The binder covers a surface of a Sphingomonas cupin domain-containing protein that is built mostly from strands and their connecting loops. Exposed aromatic side chains lie there among acidic and basic ones. The binder itself is a helical minibinder of 65 residues.

Target sequence: MRIFGLMAACALATSASAQTDPTAFAKSAEVKAMVASMAHDIKPTEEMLYRPLLAQAPYTVAIEYWVKPKQAASHLKEAEFVTVLEGSGTLVSGGTLKNAHHWYDETDGGEIVGGTTRALKPGDTFFVPEGTPHWFGIDGGKLVMLTMHVPRPAH

Starting binder sequence: MDIEEFIRFLRLFDEKSAKEIAKEYSKKDREFLIRILKEVENPPEPYRETSQYKKMLKILKEFLE

Modelled complex:
């Protein structure tokens, strides 16, 4: 039981690829396969699944597979870039959060008052600035989004 | 990766993905995972009953115990 085995595993192609070409990349077939896998994996008790697609610290590009709404949220230290891949739904954004709770830089729970409602369909793309309340409604069974949380620079 | 960001990822990531990152850190920085567990063991009440919190706590205990 030696660290050599772990070093060999860590020296696999991923390490070499990162040094010569640091691009994170997913083929369209891989994106479709992940969405299909999430459709199979989601449990009846779950509202949504969040699965990383491309990890490029400090950024994570992820797929969000939603089947039921959750409470509204806002992210105090990051924005969110979104494009809709599949399904349909509703975005409610802006306004203020009523009866929300704080934990770390997240503010969620409660409901949005005074927000703007938009229908969502595949290809729709939006950007939620830091601290902006948002909520997703689900129409027709699912809403599948490609997302990236964009952290605020330290300065 | 800082503590706050890691907690957010464990809360957000589905169980498969969350287990993979927790497993990685249990090997490369076990002390970091111990600090994470201490940080989250007393959440604000609304979060304690969420499935995301319960999943996160279960995963942390699985790789630290």
């Amino acid at each position: 039981m030696r660290i050599f085995g772990l070093m060999a595993a860590c020296a696999l192609a991923t390490s070499a690829s990162a040094q010569t070409d640091p691009t994170a990349f997913a083929k369209s077939a891989e994106v479709k396969a992940m969405v299909a896998s999430m459709a199979h994996d989601i449990k009846p008790t779950e509202e949504m699944l969040y699965r990383p697609l491309l990890a490029q610290a400090p950024y994570t590009v992820a797929i969000e597979y939603w089947v039921k709404p959750k409470q509204a949220a806002s992210h105090l230290k990051e924005a969110e870039f979104v494009t809709v891949l599949e399904g349909s739904g509703t975005l409610v954004s802006g306004g203020t959060l009523k009866n929300a709770h704080h934990w770390y830089d997240e503010t969620d729970g409660g409901e949005i008052v005074g927000g703007t409602t938009r229908a969502l369909k595949p290809g729709d793309t939006f950007f939620v600035p830091e601290g902006t309340p948002h909520w997703f409604g689900i129409d027709g069974g699912k809403l599948v989004m490609l997302t990236m949380h964009v952290p605020r620079p330290a300065h | 990766m800082d503590i706050e960001e890691f907690i957010r990822f464990l809360r957000l990531f589905d169980e498969k993905s969350a287990k993979e990152i927790a497993k990685e850190y249990s090997k490369k920085d076990r002390e970091f995972l111990i600090r994470i567990l201490k940080e989250v063991e007393n959440p604000p009440e609304p979060y304690r009953e969420t499935s995301q919190y319960k999943k996160m706590l279960k995963i942390l205990k699985e790789f630290l115990e």

At the outset, the binder's first helix lies against target residues Y50, E78 and W103 to E106, and the loop after it runs along the target strand from L49 to P52. Binder helices 3 to 5 gather around the target's H101, W103 and Y104. All structures here are predicted, and each statement about binding is computed from the modelled interface rather than measured.

## Design 1: F13Y

The substitution F13Y leaves predicted binding about the same, and the starting design is kept. Binder position 13 lies in the loop after helix 1, where either ring rests against target Y50 and P52. The added hydroxyl appears to be accommodated without finding a useful partner.

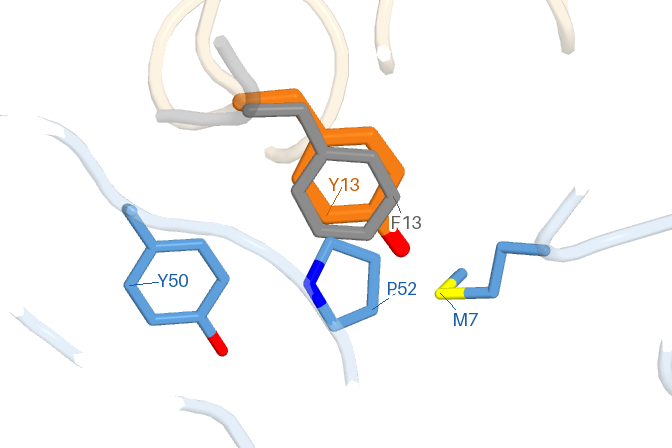
F13Y is shown near target M7, Y50 and P52, with the old side chain gray, the new one orange and the target's residues blue. Throughout, dashed lines are the polar contacts of just the one model drawn; the description keeps to bonds found in a majority of the models.

## Design 2: R11E

With R11E, the binder is predicted to bind far more weakly, so arginine stays. In helix 1, R11 lies against target W103, whereas the glutamate variant cannot be placed reliably on the target. Repulsion from the nearby target E106 and D108 is a plausible cause, though there are no new contacts to examine.

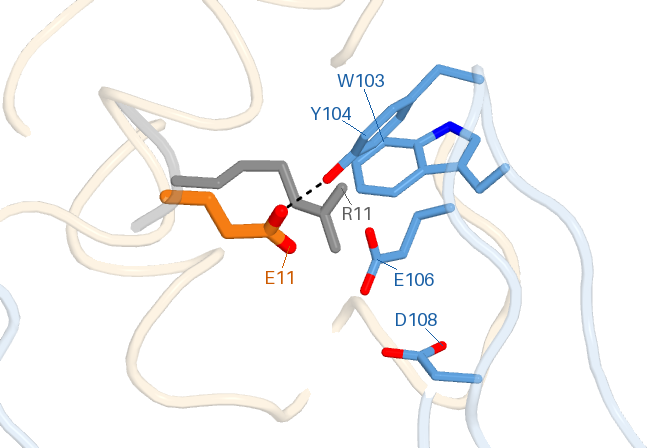
R11E is shown with target W103, Y104, E106 and D108.

## Design 3: I34E+Y47F

The I34E+Y47F design is predicted to bind more tightly and becomes the best design so far. Position 34, in helix 3, has no stable contact with the target before or after. In helix 4, Y47 touches target H101, W103 and D108, hydrogen bonding to D108 and the H101 backbone. Phenylalanine gives up those bonds but extends its packing to target H102, E106 and T107. Meanwhile, the salt bridge to target E106 passes from binder R8 to R11.

A ring without a hydroxyl may settle more freely into this site, but this pair alone cannot show which substitution matters.

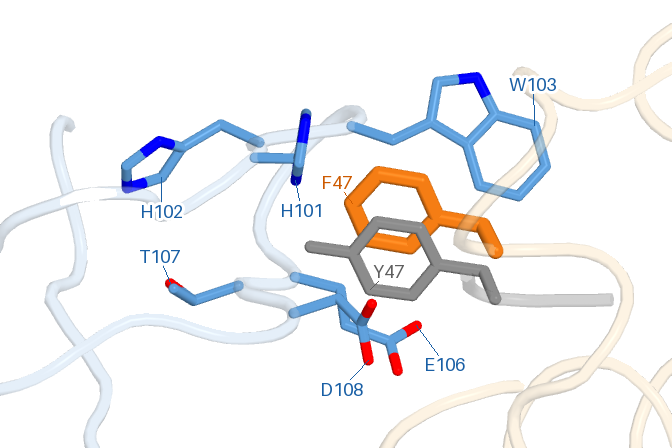
Y47F is shown among target H101, H102, W103, E106, T107 and D108.

## Design 4: S17L

Adding S17L weakens predicted binding, and the substitution is dropped. The small serine in helix 2 sits against target P52. Leucine meets target R51 instead, the binder shifts, and binder D14 loses its backbone hydrogen bond to target Y50, although binder E39 gains contact with target Y104. The larger side chain probably pushes the neighboring loop off the target strand.

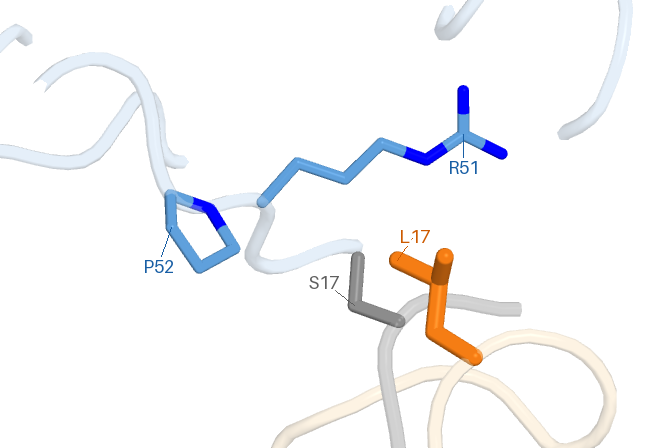
S17L is shown beside target R51 and P52.

## Design 5: F47Y

F47Y, which restores tyrosine while retaining E34, is predicted to bind more weakly. The binder moves, and tyrosine hydrogen bonds to the backbone of target H101 and W103 while packing only against W103 and D108. This reversal isolates position 47 and supports phenylalanine as a source of the gain in design 3. Broad packing seems to be worth more here than hydrogen bonds, whose partners must first shed water. F47 is retained.

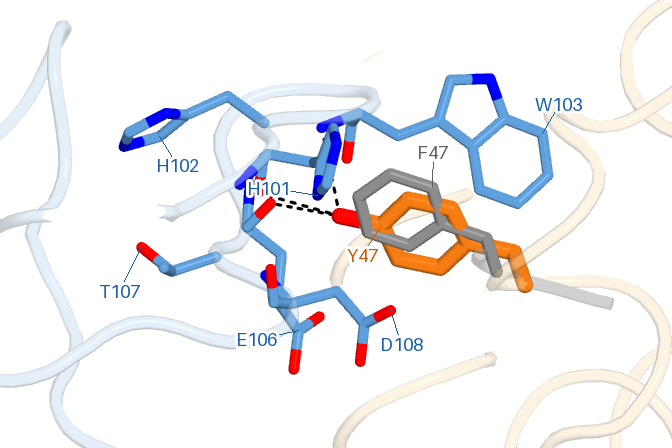
F47Y is shown with target H101 to W103 and E106 to D108.

## Design 6: L12R

With L12R, the binder is predicted to bind more tightly, making this the best design so far. Leucine in helix 1 touches only target Y50. Arginine preserves that contact, reaches target H149 and forms salt bridges with target E78 and E106. The binder repositions, with R8 leaving target D105 and R11 losing its salt bridge to E106.

Arginine probably suits this site because its hydrocarbon stem can lie against a ring while its charged tip reaches the acidic groups beyond.

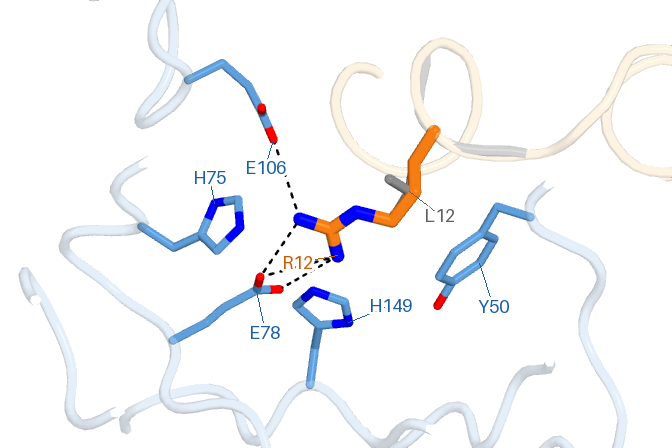
L12R is shown among target Y50, H75, E78, E106 and H149.

## Design 7: S17E

The S17E design is predicted to bind more weakly and is set aside. Glutamate keeps serine's contact with target P52 and adds target F4 and R51. However, binder K16 loses its salt bridge to target D41, and binder R11 comes away from target E106. Since leucine and glutamate both fare poorly despite their different chemistry, limited room is the simplest inference.

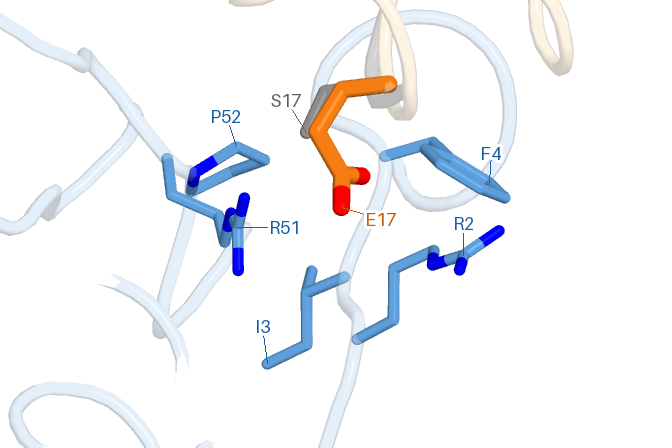
S17E is shown near target R2, I3, F4, R51 and P52.

## Design 8: E5G+R12I

Together, E5G+R12I lower the predicted affinity, and neither is carried forward. Both lie in helix 1. E5 only grazes target P58, and glycine has no lasting contact. Isoleucine at position 12 touches target Y50 and E106 but lacks arginine's salt bridges and its reach to H149. Binder R11 regains a salt bridge to E106, while binder D14 stops packing against Y50.

The lost charge is a likely cause, but glycine can also destabilize a helix, and the effects cannot be separated.

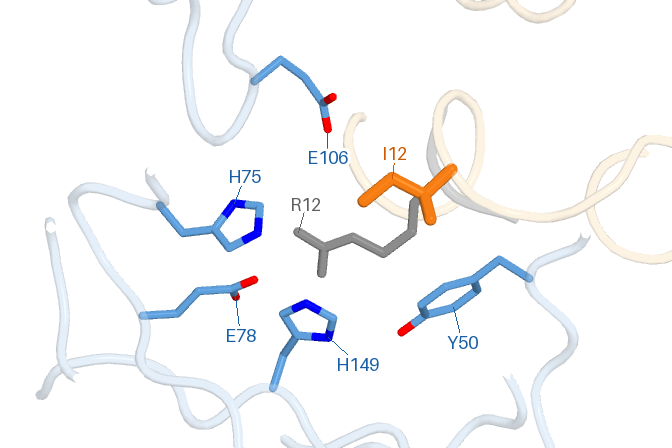
R12I is shown with target Y50, H75, E78, E106 and H149.

## Design 9: R8E

R8E makes little difference to predicted binding, so the best design so far keeps R8. This helix 1 arginine forms a salt bridge with target E78. Glutamate instead sits near the like charges of target E78 and D105, but it also packs against D105 and hydrogen bonds to its backbone. These contacts may offset the repulsion. A salt bridge seen in a model is therefore not necessarily one the interface depends on.

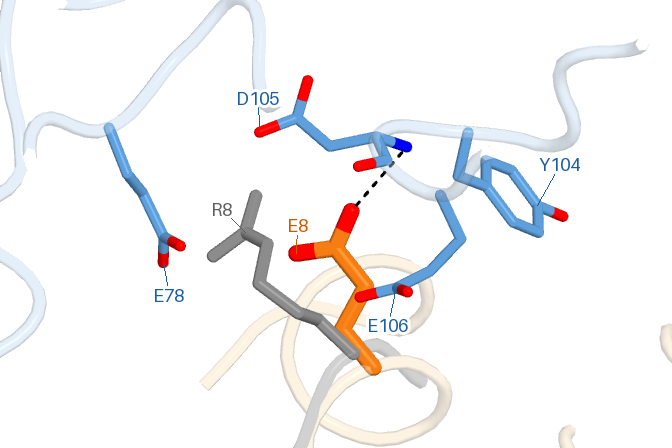
R8E is shown beside target E78, Y104, D105 and E106.

## Design 10: P44Y

The binder carrying P44Y is predicted to bind more weakly, and proline stays. P44, in the loop before helix 4, rests on target W103, whereas tyrosine merely brushes target H101. Binder Y53 also loses W103, and F47 loses target D108. In helix 1, I7 gains contact with W103, and R11 trades packing against target E106 for a salt bridge to D108. The compact, rigid proline probably helps arrange the binder around the tryptophan.

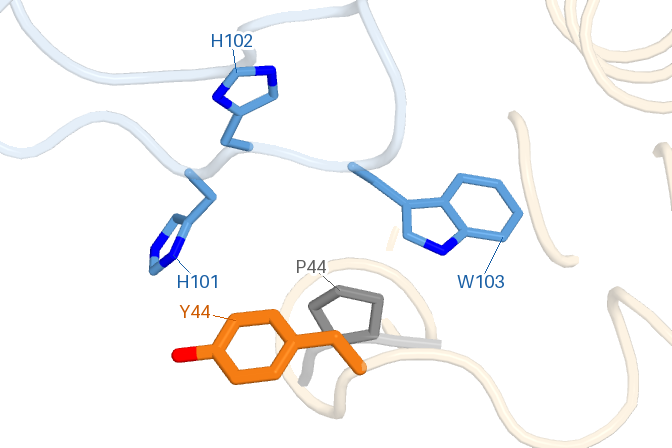
P44Y is shown near target H101, H102 and W103.

## Design 11: S51K

S51K gives a binder that is predicted to bind more tightly, and it becomes the best design so far. Serine in helix 5 scarcely reaches target E47. Lysine forms a salt bridge with that residue and a hydrogen bond to the backbone of target T45. Its length and positive charge appear to bring this target loop within reach without disturbing the rest of the interface.

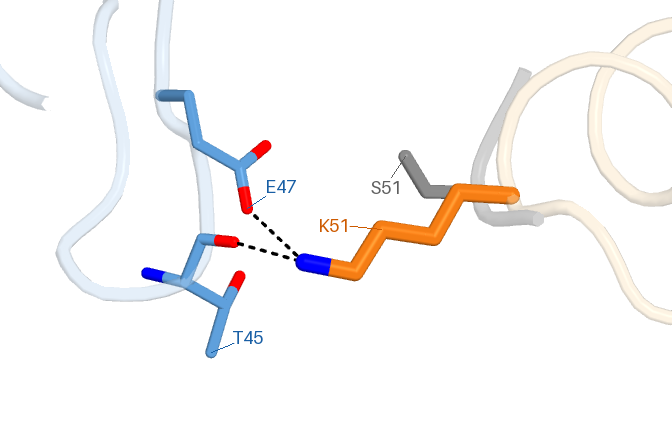
S51K is shown with target T45 and E47.

## Design 12: P43K+Q52Y

Predicted binding falls sharply with P43K+Q52Y, and both are discarded. Beforehand, loop residue P43 lies against target W103, and Q52 in helix 5 lightly touches target K70. The variant has no dependable modelled position on the target. Losing a proline beside W103 could disrupt both packing and loop shape, but the bulky tyrosine may also contribute.

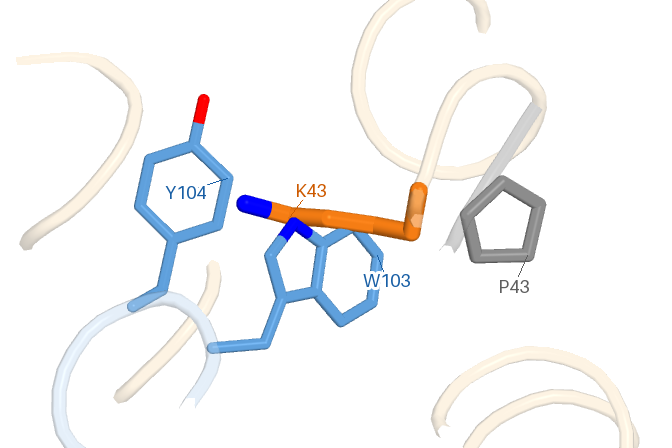
P43K is shown near target W103 and Y104, with the variant superimposed on the earlier design's pose.

## Design 13: V40Y+P44I

The V40Y+P44I design is predicted to bind far more weakly and is not retained. V40 in helix 3 and P44 in the following loop both contact target W103, and after their replacement the arrangement of the complex is uncertain. Tyrosine may crowd the tryptophan, while isoleucine may loosen the loop. Design 10 suggests that position 44 is sensitive, but the share due to V40Y is unknown.

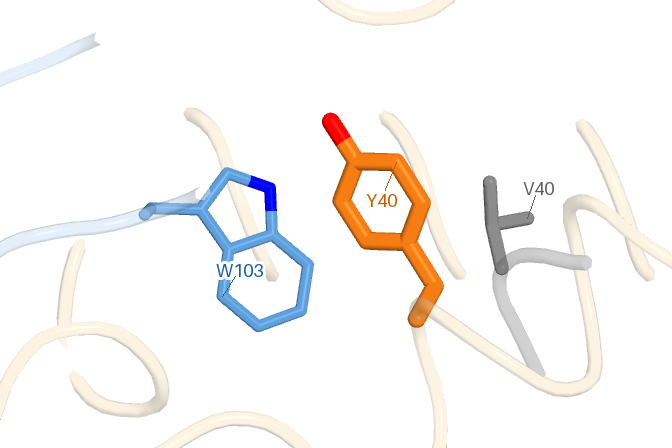
V40Y is shown beside target W103.

## Design 14: R12E

With R12E, predicted binding is much weaker, so R12 remains. Glutamate still touches target Y50 but loses the contact with H149 and the salt bridges to E78 and E106. Binder R11 and F47 pick up contacts with E106, while D14 loses its packing against Y50 and E15 its salt bridge to target K43.

The series at position 12 fits an electrostatic explanation. Beside these target acids, positive arginine fares best, neutral leucine does less well, and negative glutamate carries a large penalty.

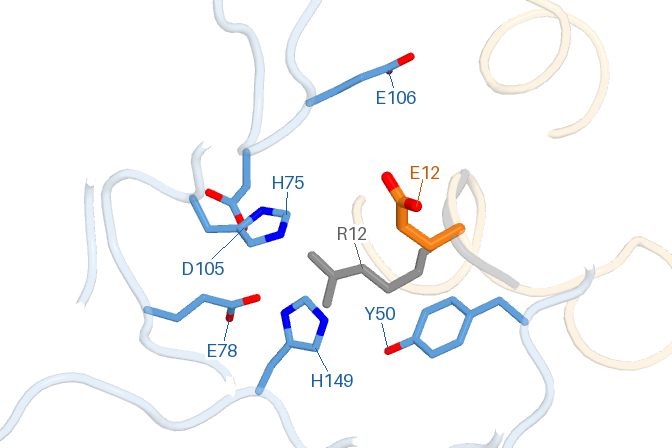
R12E is shown among target Y50, H75, E78, D105, E106 and H149.

## Design 15: F13W+E24A

The pair F13W+E24A is predicted to bind about as tightly as the best design so far, which stays in place. Tryptophan covers target Y50 and P52 just as phenylalanine does. Position 24, in helix 2, makes no persistent target contact as either residue. Unless the effects cancel, the site at position 13 seems to accept a larger ring without rewarding it.

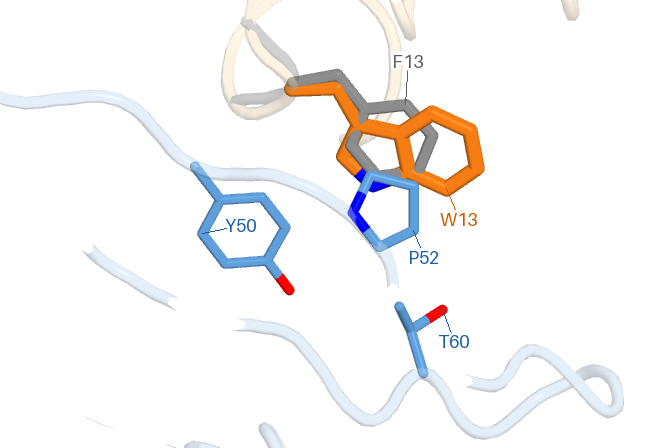
F13W is shown with target Y50, P52 and T60.

## Design 16: F13H

The F13H binder is predicted to bind far more weakly, and phenylalanine is kept. Histidine still touches target Y50 and P52, so the local contacts do not explain the drop. Elsewhere, binder R11 loses its hydrogen bond to the target W103 backbone and gains a salt bridge to E106, while binder E15 loses its pairing with target K43. Given the tolerance for tyrosine and tryptophan, histidine may be too small and polar for this patch.

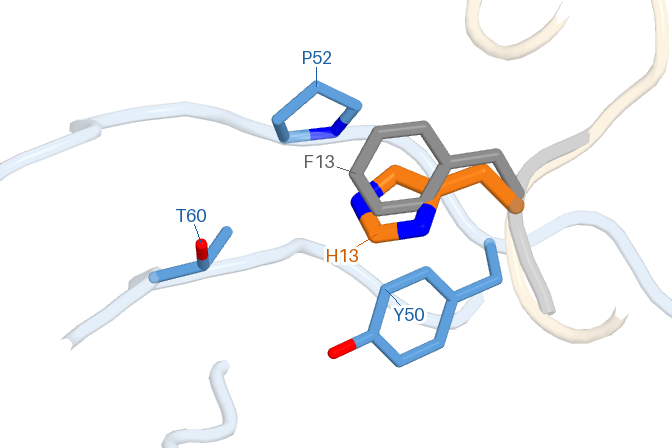
F13H is shown with target Y50, P52 and T60.

## Design 17: R11I+P46Q

Predicted affinity is essentially unchanged by R11I+P46Q, and neither is adopted. Isoleucine preserves arginine's packing against target W103 and E106 but not its hydrogen bond to the W103 backbone. In helix 4, glutamine keeps proline's contact with target H101 and adds a hydrogen bond to it. Binder R12 gains packing against E106, and binder E39 loses packing against target Y104.

The substitutions could be compensating for each other. Even so, the result suggests that the penalty for R11E comes more from adding a negative charge than from removing a positive one.

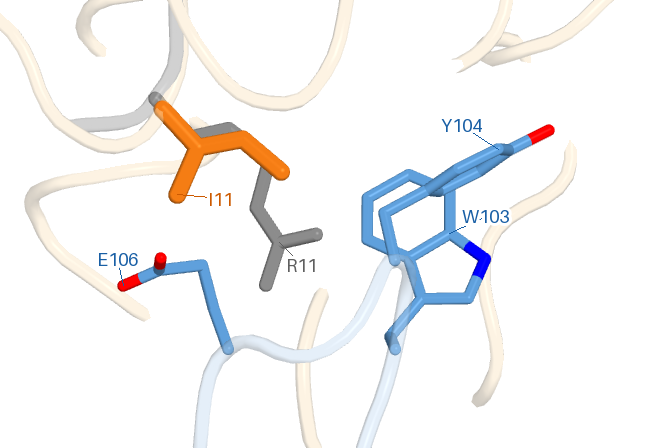
R11I is shown near target W103, Y104 and E106.

## Design 18: P46Y

P46Y has no appreciable effect on predicted binding, and proline is retained. Tyrosine maintains the contact with target H101 and also reaches target D108. The extra contact brings no evident benefit, which suggests that this position accepts quite different side chains.

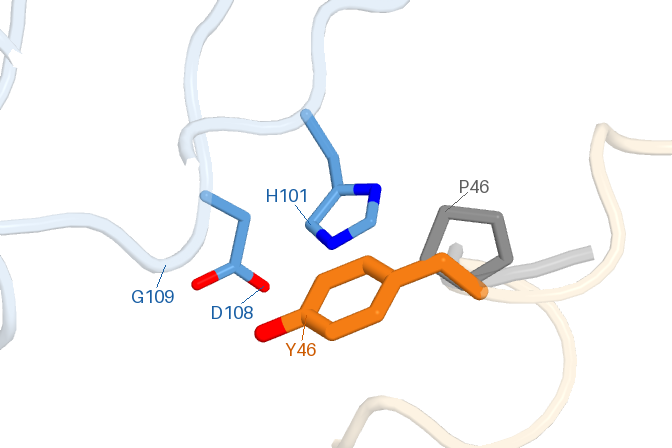
P46Y is shown beside target H101, D108 and G109.

## The final design and its interface

The best design overall is design 11, which carries L12R+I34E+Y47F+S51K. It is predicted to bind far more tightly than the starting binder, and its interface is modelled with confidence.

Final binder sequence: MDIEEFIRFLRRFDEKSAKEIAKEYSKKDREFLERILKEVENPPEPFRETKQYKKMLKILKEFLE

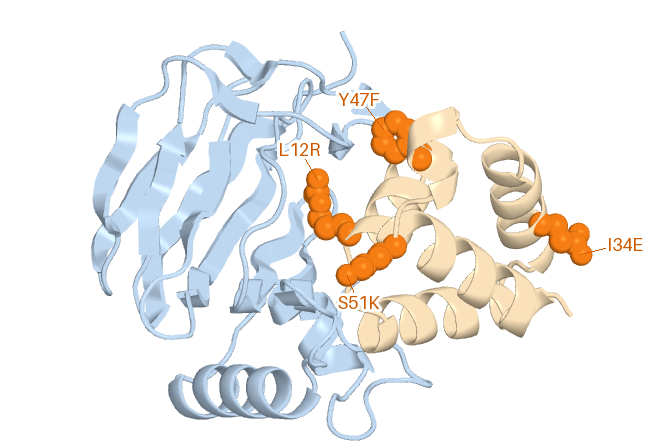
The whole final complex is shown with the target pale blue, the binder pale orange and the side chains that differ from the start as orange spheres.

The predictions favor a binder that packs closely around target W103. Binder V40, P43, P44, F47, Y53 and M56 supply that packing, with phenylalanine preferred to tyrosine at position 47 and proline preferred at position 44. On the target strand bearing Y50 and P52, they favor a large, mostly nonpolar aromatic ring at binder position 13 and a small residue at position 17, alongside the backbone hydrogen bond from D14.

Positive charge is favored where it reaches particular target acids: arginine at binder position 12 for E78 and E106, and lysine at position 51 for E47. Binder positions 8 and 46 appear more forgiving. The changes to avoid, according to the predictions, are glutamate at position 11 or 12, histidine at 13, larger side chains at 17, and substitutions that disturb the proline loop against target W103.